Nanobody substitutions against a Sulfolobus islandicus pARN4 protein

The nanobody covers a helix bearing acidic and aromatic side chains, and the loop that follows it, on a protein from plasmid pARN4 of Sulfolobus islandicus. All structures and changes in binding described here are computed, not measured at the bench.

Target sequence: MEKIEEEILLFLKGGIVKERYVIAHFVNKGIPKERIKEALEDLYFYGFILKRSIKRNVNVYLLTEKGKMEAKFLEESRRKARAKRIG

Starting nanobody: QVQLVESGGGVVQTGDSLMLSCTVSGHISSILAVGWFRQTPRKQREFVAAINWDTGTTIYGNSVKGRFTVSRDNAKNMVYLRMNSLKPEDTAVYFCAVQDLRRASRFSRGEYDYWGQGTQVTVSS

Here is the predicted structure of the unmutated complex.
């Protein structure tokens, strides 16, 4: 899984987010918009996120159950890695 | 092992449609996705399209969005690529490929485990 895909999963742990806010968040971190869009398409294709249209031209993303499990795994792995470096 | 056989390639005119088929056989129980790629002699292999084996979800490369459609027939273990509005730039050898769930550690559109032999598509002006 690409780093940007991992970051998107962790970002979506907080709940349902509009597509433009996901894009804006990662553009502000210096990620090109087209890379963010491609990462969202791939996460959707592999079943980690869902895309829902809430009205014309307004889409939201949310984690699937698979996506929630992966985000939990990523948090645990990162927490263990930090604990090893500090301990 | 997974075996893949492409068919349906040929010579067509600009603006024509063509449908490629990919027959999948062997150890199919762990297929994650089936993808289509294309190769010209002067360029790196290009991702064209893919379909998730279980869900039927599709993704497309930017150069073919809106013109190509990938679909599947799970009863026949076949995947199709319907190519509409063909251009000379679509001339290539087209390959189908399989991502194996047991080997897919990166979940990347560019990383596939098993490949077919390819079928030539030539689009005349």
């Amino acid at each position: 899984m690409e780093k940007i895909e991992e970051e998107i999963l962790l970002f979506l742990k907080g709940g349902i987010v509009k597509e433009r806010y996901v894009i804006a968040h990662f553009v502000n971190k210096g990620i090109p918009k087209e890379r963010i869009k491609e990462a969202l398409e791939d996460l959707y294709f592999y079943g980690f996120i869902l895309k829902r249209s809430i009205k014309r031209n307004v889409n939201v993303y949310l984690l699937t159950e698979k996506g929630k499990m992966e985000a939990k795994f990523l948090e645990e792995s990162r927490r263990k890695a930090r604990a090893k470096r500090i301990g | 092992q997974v075996q893949l056989v492409e068919s349906g390639g040929g010579v067509v005119q600009t603006g024509d449609s063509l449908m490629l088929s990919c027959t999948v056989s062997g150890h199919i129980s762990s297929i994650l996705a089936v993808g289509w790629f294309r190769q010209t002699p002067r360029k790196q292999r290009e991702f064209v399209a893919a379909i998730n084996w279980d869900t039927g979800t599709t993704i497309y490369g930017n150069s073919v969005k809106g013109r190509f459609t990938v679909s599947r027939d799970n009863a026949k273990n076949m995947v199709y690529l319907r190519m509409n509005s063909l251009k000379p730039e679509d001339t290539a050898v087209y390959f189908c490929a399989v991502q194996d769930l047991r080997r897919a550690s990166r979940f990347s559109r560019g990383e596939y485990d098993y490949w077919g032999q390819g079928t030539q598509v030539t689009v005349s002006s």

Numbering is sequential along each chain, not an antibody scheme. Substitutions are always in the binder, and each step is compared with the best design so far, called the reference.

The first step is Phe107→Tyr + Arg109→Phe, in CDR3. Phe107 rests on target Tyr46 and Phe48, while Arg109 forms salt bridges with target Glu38, Glu41 and Asp42. Predicted affinity decreases sharply, and no reliable complex emerges. The likely cause is leaving three carboxylates without their positive partner.

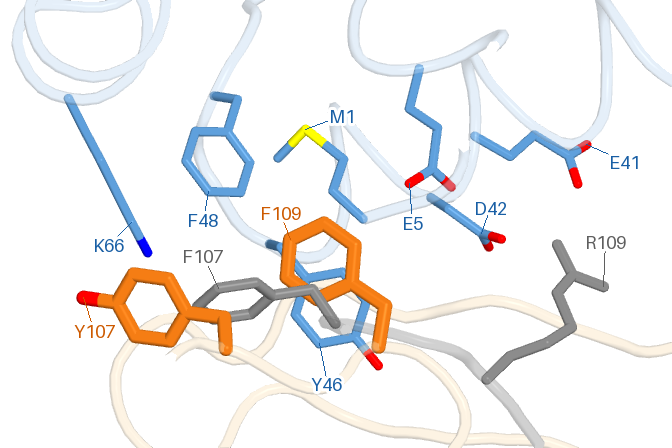
Phe107→Tyr + Arg109→Phe overlaid on the earlier pose near target Glu41, Asp42 and Tyr46, with old side chains gray, new ones orange and target residues blue. Only one of the repeated predictions is pictured each time, with dashes for its possible hydrogen bonds; only those that persist from model to model count as bonds in the text.

Next comes Ile51→Trp + Phe107→Tyr + Ser108→Thr. Ile51 in CDR2 grazes target Phe45, and Ser108, beside the Phe107 ring, hydrogen-bonds through its backbone to target Tyr46. The variant ranks higher and becomes the reference. Trp51 stays marginal, Tyr107 adds packing on target Met1, and Thr108 bonds to that residue's backbone. Reaching the target's N-terminus may explain the gain, though no substitution is isolated.

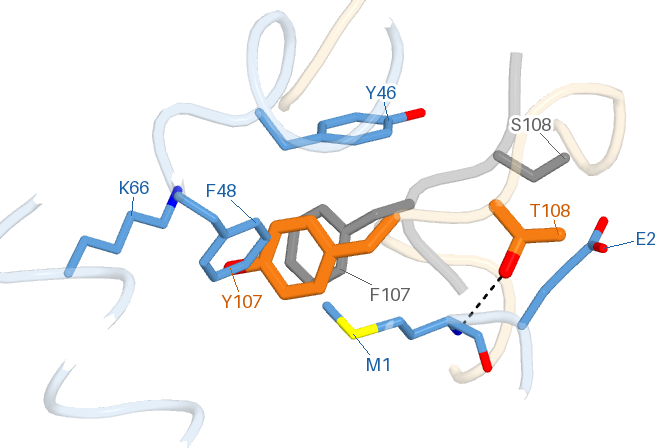
Phe107→Tyr + Ser108→Thr beside target Met1, Tyr46 and Phe48.

Ala33→Tyr + Gln99→Val changes a CDR1 contact with target Phe45 and a CDR3 hydrogen bond to target Tyr46. It ranks far lower, with no dependable placement. Valine cannot form that bond, and tyrosine may not fit where alanine sits.

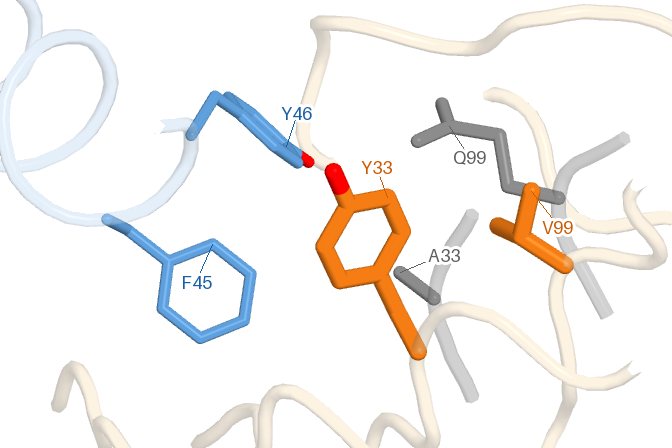
Ala33→Tyr + Gln99→Val with target Phe45 and Tyr46.

Ile59→Tyr + Tyr107→Arg replaces a CDR2 residue lying against target Glu41 and Phe45, and the ring on target Met1, Tyr46 and Phe48. The pair is expected to hurt badly. The pose becomes uncertain, perhaps through lost aromatic packing or crowding at position 59.

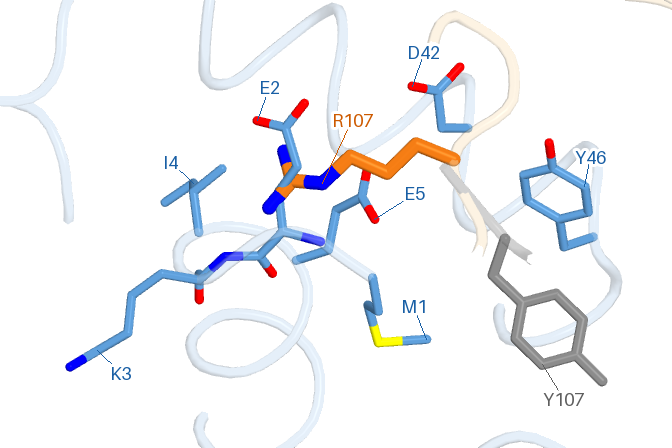
Tyr107→Arg overlaid on the earlier pose near target Met1 and Tyr46.

In Leu32→Met + Tyr112→Val, both old residues meet target Tyr46, Leu32 in CDR1 closely and Tyr112 in CDR3 faintly. The design underperforms heavily in silico and cannot be placed with confidence. Leucine's branched shape may matter, or Tyr112 may support its loop.

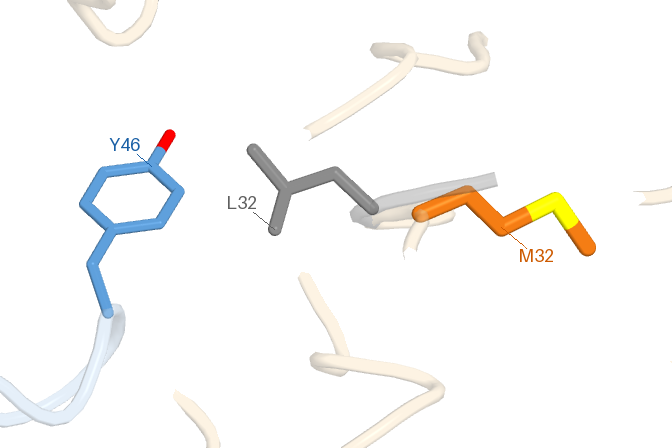
Leu32→Met overlaid on the earlier pose beside target Tyr46.

Ile59→Arg + Tyr107→Phe alters the contact with target Glu41 and Phe45 and removes the hydroxyl from the ring touching target Met1. Predicted affinity falls steeply, without a trustworthy pose. Since the starting interface accommodates Phe107, suspicion rests on the long, charged arginine.

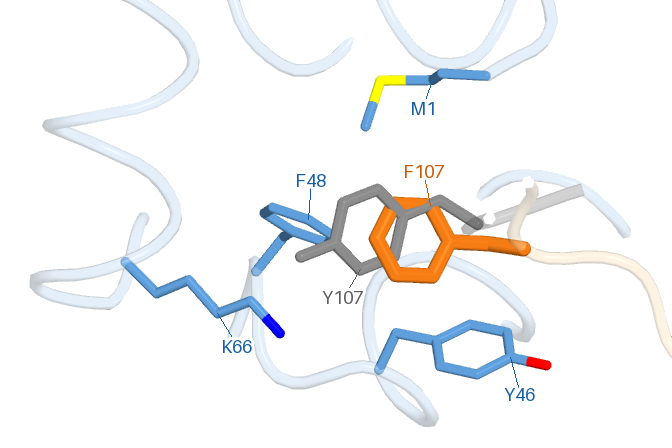
Tyr107→Phe among target Met1, Tyr46 and Phe48.

Ile59→Met + Arg106→Asn + Thr108→Leu changes the same isoleucine and two neighbors of target Met1, which Arg106 brushes and Thr108 hydrogen-bonds. This ranks much lower. Met59 trades target Phe45 for Tyr44, Asn106 meets target Tyr46, and Leu108 lies on target Phe45 and Tyr46. Binder Gln99 and Tyr107 lose their packing on the target's rings, suggesting that the new contacts displace better ones.

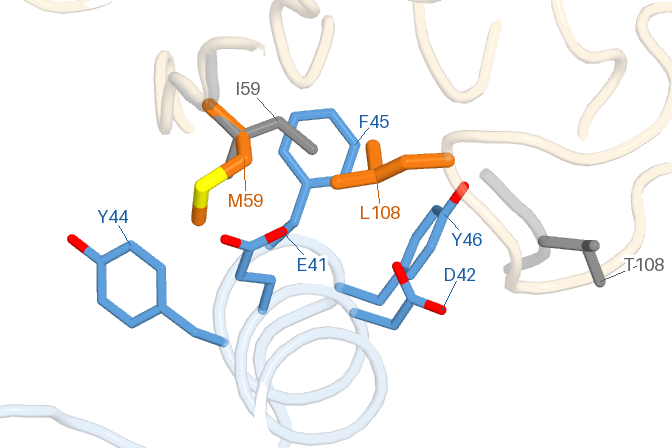
Ile59→Met + Thr108→Leu near target Tyr44, Phe45 and Tyr46, with the old binder overlaid on the new pose.

Thr55→Ile + Thr57→Arg lies in CDR2, where Thr55 has no steady contact and Thr57 leans on target Tyr44 and Phe45. Predicted affinity increases, and both substitutions are carried forward. Arg57 keeps the packing and adds hydrogen bonds to the backbone of target Tyr44 and Ile49, while Ile55 only skims the surface. Arginine's reach is the likelier explanation, although it is not tested alone.

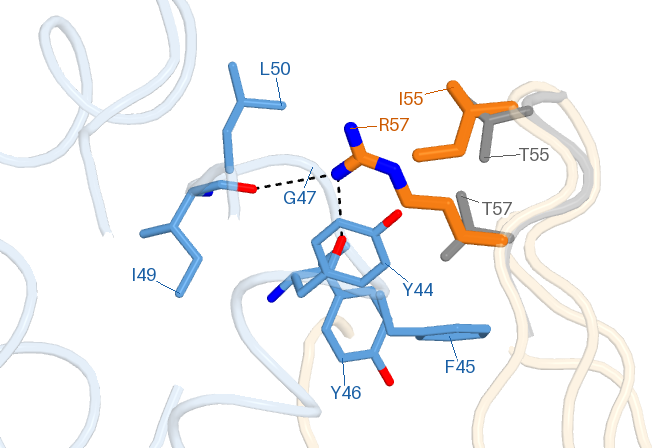
Thr55→Ile + Thr57→Arg with target Tyr44, Phe45 and Ile49.

Ile55→Gln + Ile59→Phe + Arg109→Gln replaces that skimming residue, the contact on target Glu41 and Phe45, and the charge facing the acidic patch. The variant ranks far lower and has no convincing pose. Glutamine cannot form salt bridges, and a ring at 59 may add strain.

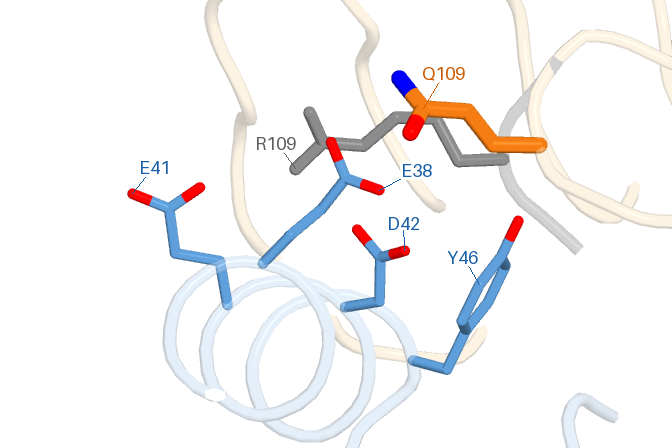
Arg109→Gln overlaid on the earlier pose near target Glu38, Glu41 and Asp42.

In Thr108→Arg + Gly110→Phe + Tyr112→Phe, only Thr108 starts with a steady contact, in this reference a backbone hydrogen bond to target Tyr46. Predicted affinity decreases greatly. Arg108 keeps the bond and gains a salt bridge to target Glu2, and neither phenylalanine engages, so the contacts do not explain the loss.

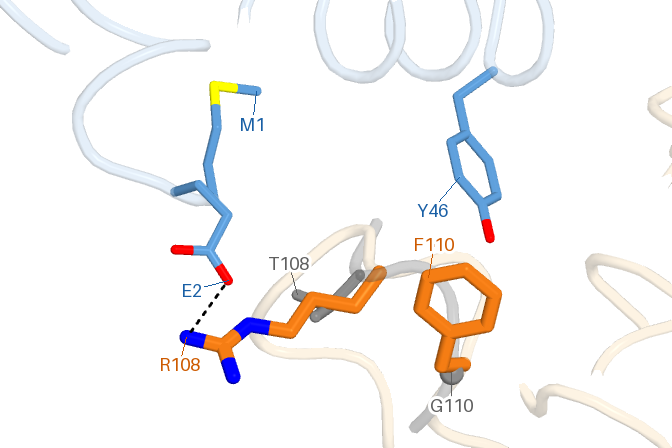
Thr108→Arg + Gly110→Phe with target Met1, Glu2 and Tyr46.

Ala50→Phe + Arg57→Phe + Thr58→Tyr centers on target Phe45, which Ala50 and Arg57 press against and Thr58 grazes. It underperforms severely in silico, leaving the placement unresolved. Three added rings probably crowd the site, and Phe57 cannot replace arginine's hydrogen bonds.

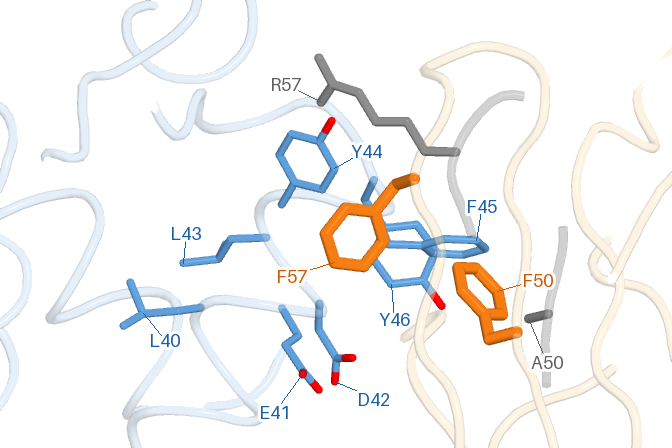
Ala50→Phe + Arg57→Phe overlaid on the earlier pose near target Tyr44 and Phe45.

Arg106→Lys + Tyr107→His changes a light touch on target Met1 and the packing on target Tyr46 and Phe48. It is expected to hurt considerably, and no clear pose results. The smaller, more polar histidine may cover those rings poorly.

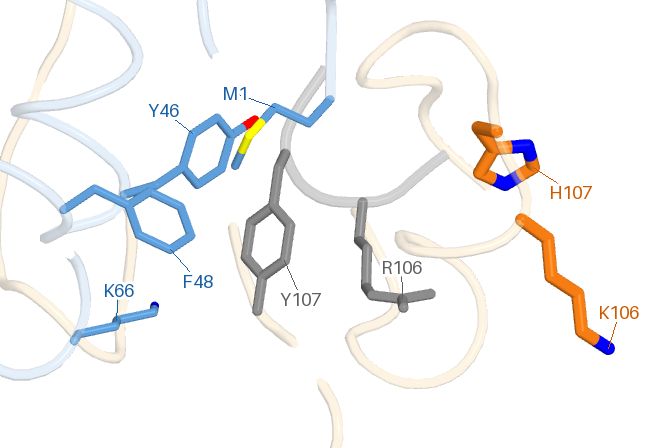
Arg106→Lys + Tyr107→His overlaid on the earlier pose near target Met1, Tyr46 and Phe48.

Arg57→Gly + Arg109→Asn replaces the arginines that meet the target's backbone and acidic patch. The design ranks far lower, with no reliable complex, plausibly because neither replacement has the reach or charge for those contacts.

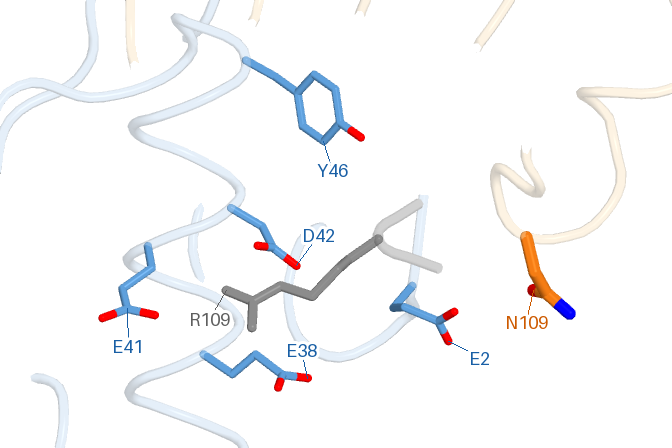
Arg109→Asn overlaid on the earlier pose near target Glu38, Glu41 and Asp42.

With Arg57→Ile + Gln99→Ile, the outgoing arginine bonds to target Tyr44 and Ile49, and the glutamine to target Tyr46. Predicted affinity drops markedly and the pose is uncertain. Hydrocarbon side chains apparently cannot stand in for these hydrogen bonds.

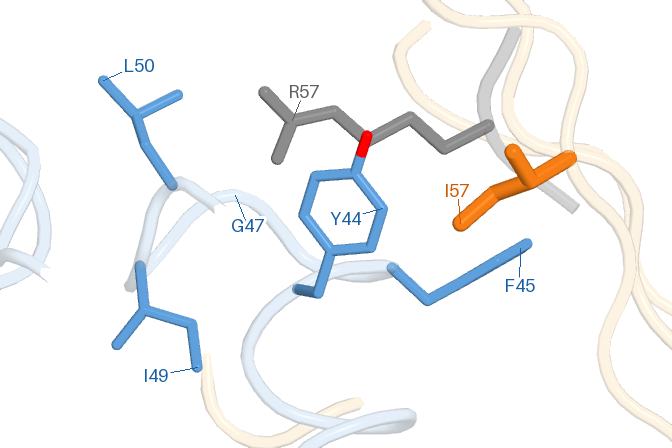
Arg57→Ile beside target Tyr44, Phe45 and Ile49.

Ile59→Leu + Gly110→Tyr reshapes the contact on target Glu41 and Phe45 and adds a side chain where glycine has no steady partner. It outperforms the reference in silico and replaces it. Leu59 keeps both contacts, while Tyr110 packs against and hydrogen-bonds to target Glu38, which loses its salt bridge to binder Arg109. That exchange may be favorable, though leucine could also contribute.

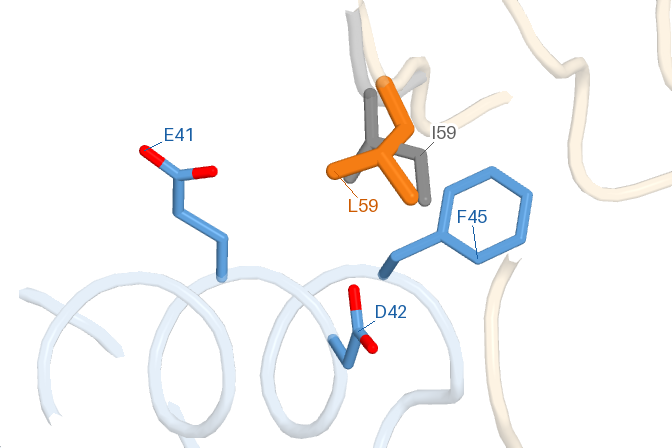
Ile59→Leu with target Glu41, Asp42 and Phe45.

Gln99→Ile + Arg106→Ser changes the partner of target Tyr46 and a residue brushing target Met1, Glu2 and Glu5. The result ranks much lower. Ile99 still touches the tyrosine but makes no hydrogen bond, and Ser106 just reaches target Lys66. Binder Arg57 also loses its bond to target Ile49, and binder Tyr107 leaves target Met1, suggesting a wider shift.

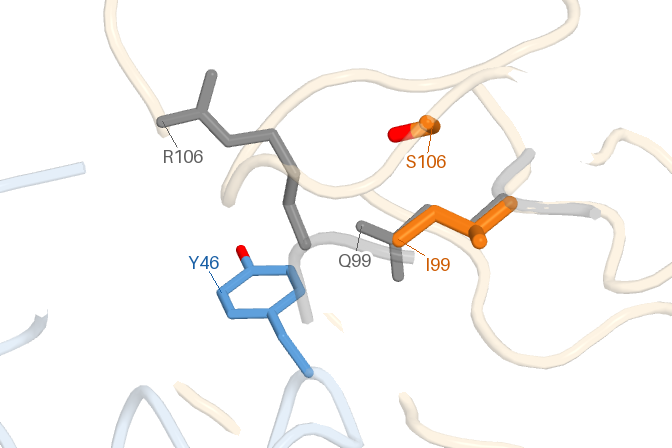
Gln99→Ile + Arg106→Ser near target Tyr46, with the old binder overlaid on the new pose.

Leu32→Ala + Asn52→Tyr affects the leucine on target Tyr46 and a CDR2 asparagine that touches target Phe45 and bonds to its backbone. A large decrease in predicted affinity follows, with no dependable pose. Alanine probably leaves a gap, while tyrosine may be too long to preserve the bond.

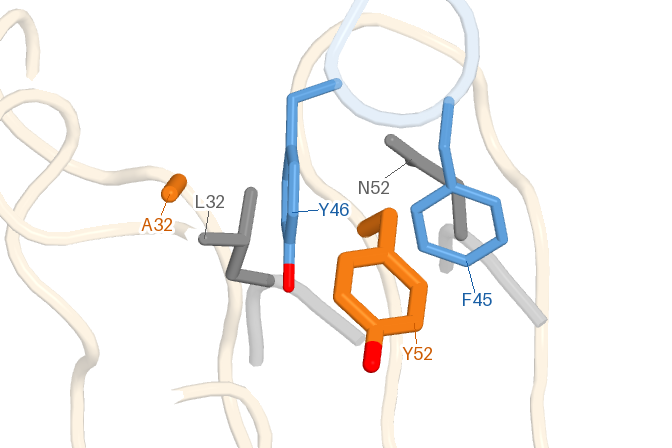
Leu32→Ala + Asn52→Tyr with target Phe45 and Tyr46.

Leu59→Asn + Tyr110→Met replaces the leucine on target Glu41 and Phe45 and the tyrosine bonded to target Glu38. It underperforms by a wide margin in silico and cannot be placed reliably. Asparagine likely offers too little nonpolar surface, and methionine lacks the hydroxyl.

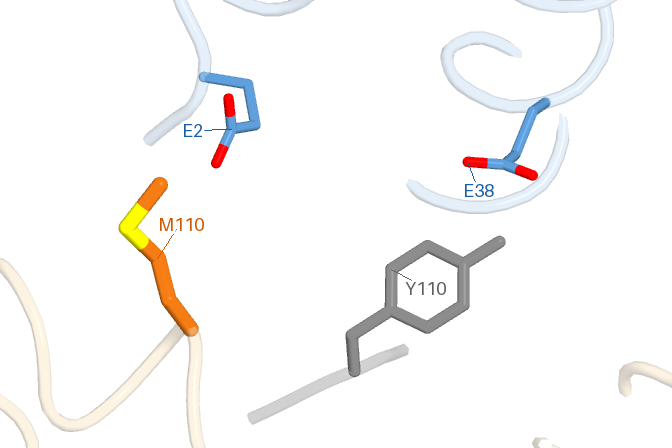
Tyr110→Met overlaid on the earlier pose near target Glu2 and Glu38.

The best design carries Ile51→Trp + Thr55→Ile + Thr57→Arg + Ile59→Leu + Phe107→Tyr + Ser108→Thr + Gly110→Tyr. It ranks far higher than the start, and its interface is predicted with confidence.

Final sequence: QVQLVESGGGVVQTGDSLMLSCTVSGHISSILAVGWFRQTPRKQREFVAAWNWDIGRTLYGNSVKGRFTVSRDNAKNMVYLRMNSLKPEDTAVYFCAVQDLRRASRYTRYEYDYWGQGTQVTVSS

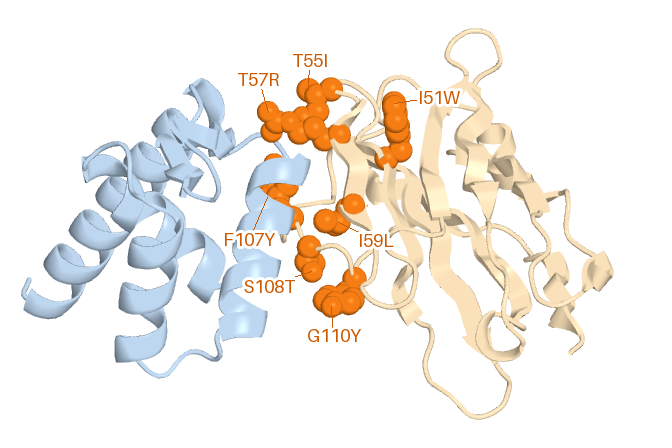
The final complex, with the target pale blue, the binder pale orange and side chains that differ from the start as orange spheres.

The predictions favor a binder that surrounds target Phe45 and Tyr46. Around Phe45, that means small binder residues at 33 and 50, asparagine at 52 and a branched aliphatic residue at 59, with arginine at 57 reaching the target's backbone. Around Tyr46, it means leucine at 32, a hydrogen-bonding glutamine at 99, a six-membered aromatic ring at 107 and a small residue at 108. On the acidic side, binder Arg109 pairs with target Glu41 and Asp42, framework Lys65 with target Glu41, and binder Tyr110 with target Glu38.

The predictions disfavor bulky rings at 33, 50, 52 or 59, removing the charge at 109, and trading hydrogen bonds at 57 or 99 for nonpolar contact. Because every step combines substitutions, these preferences for single positions remain inferences.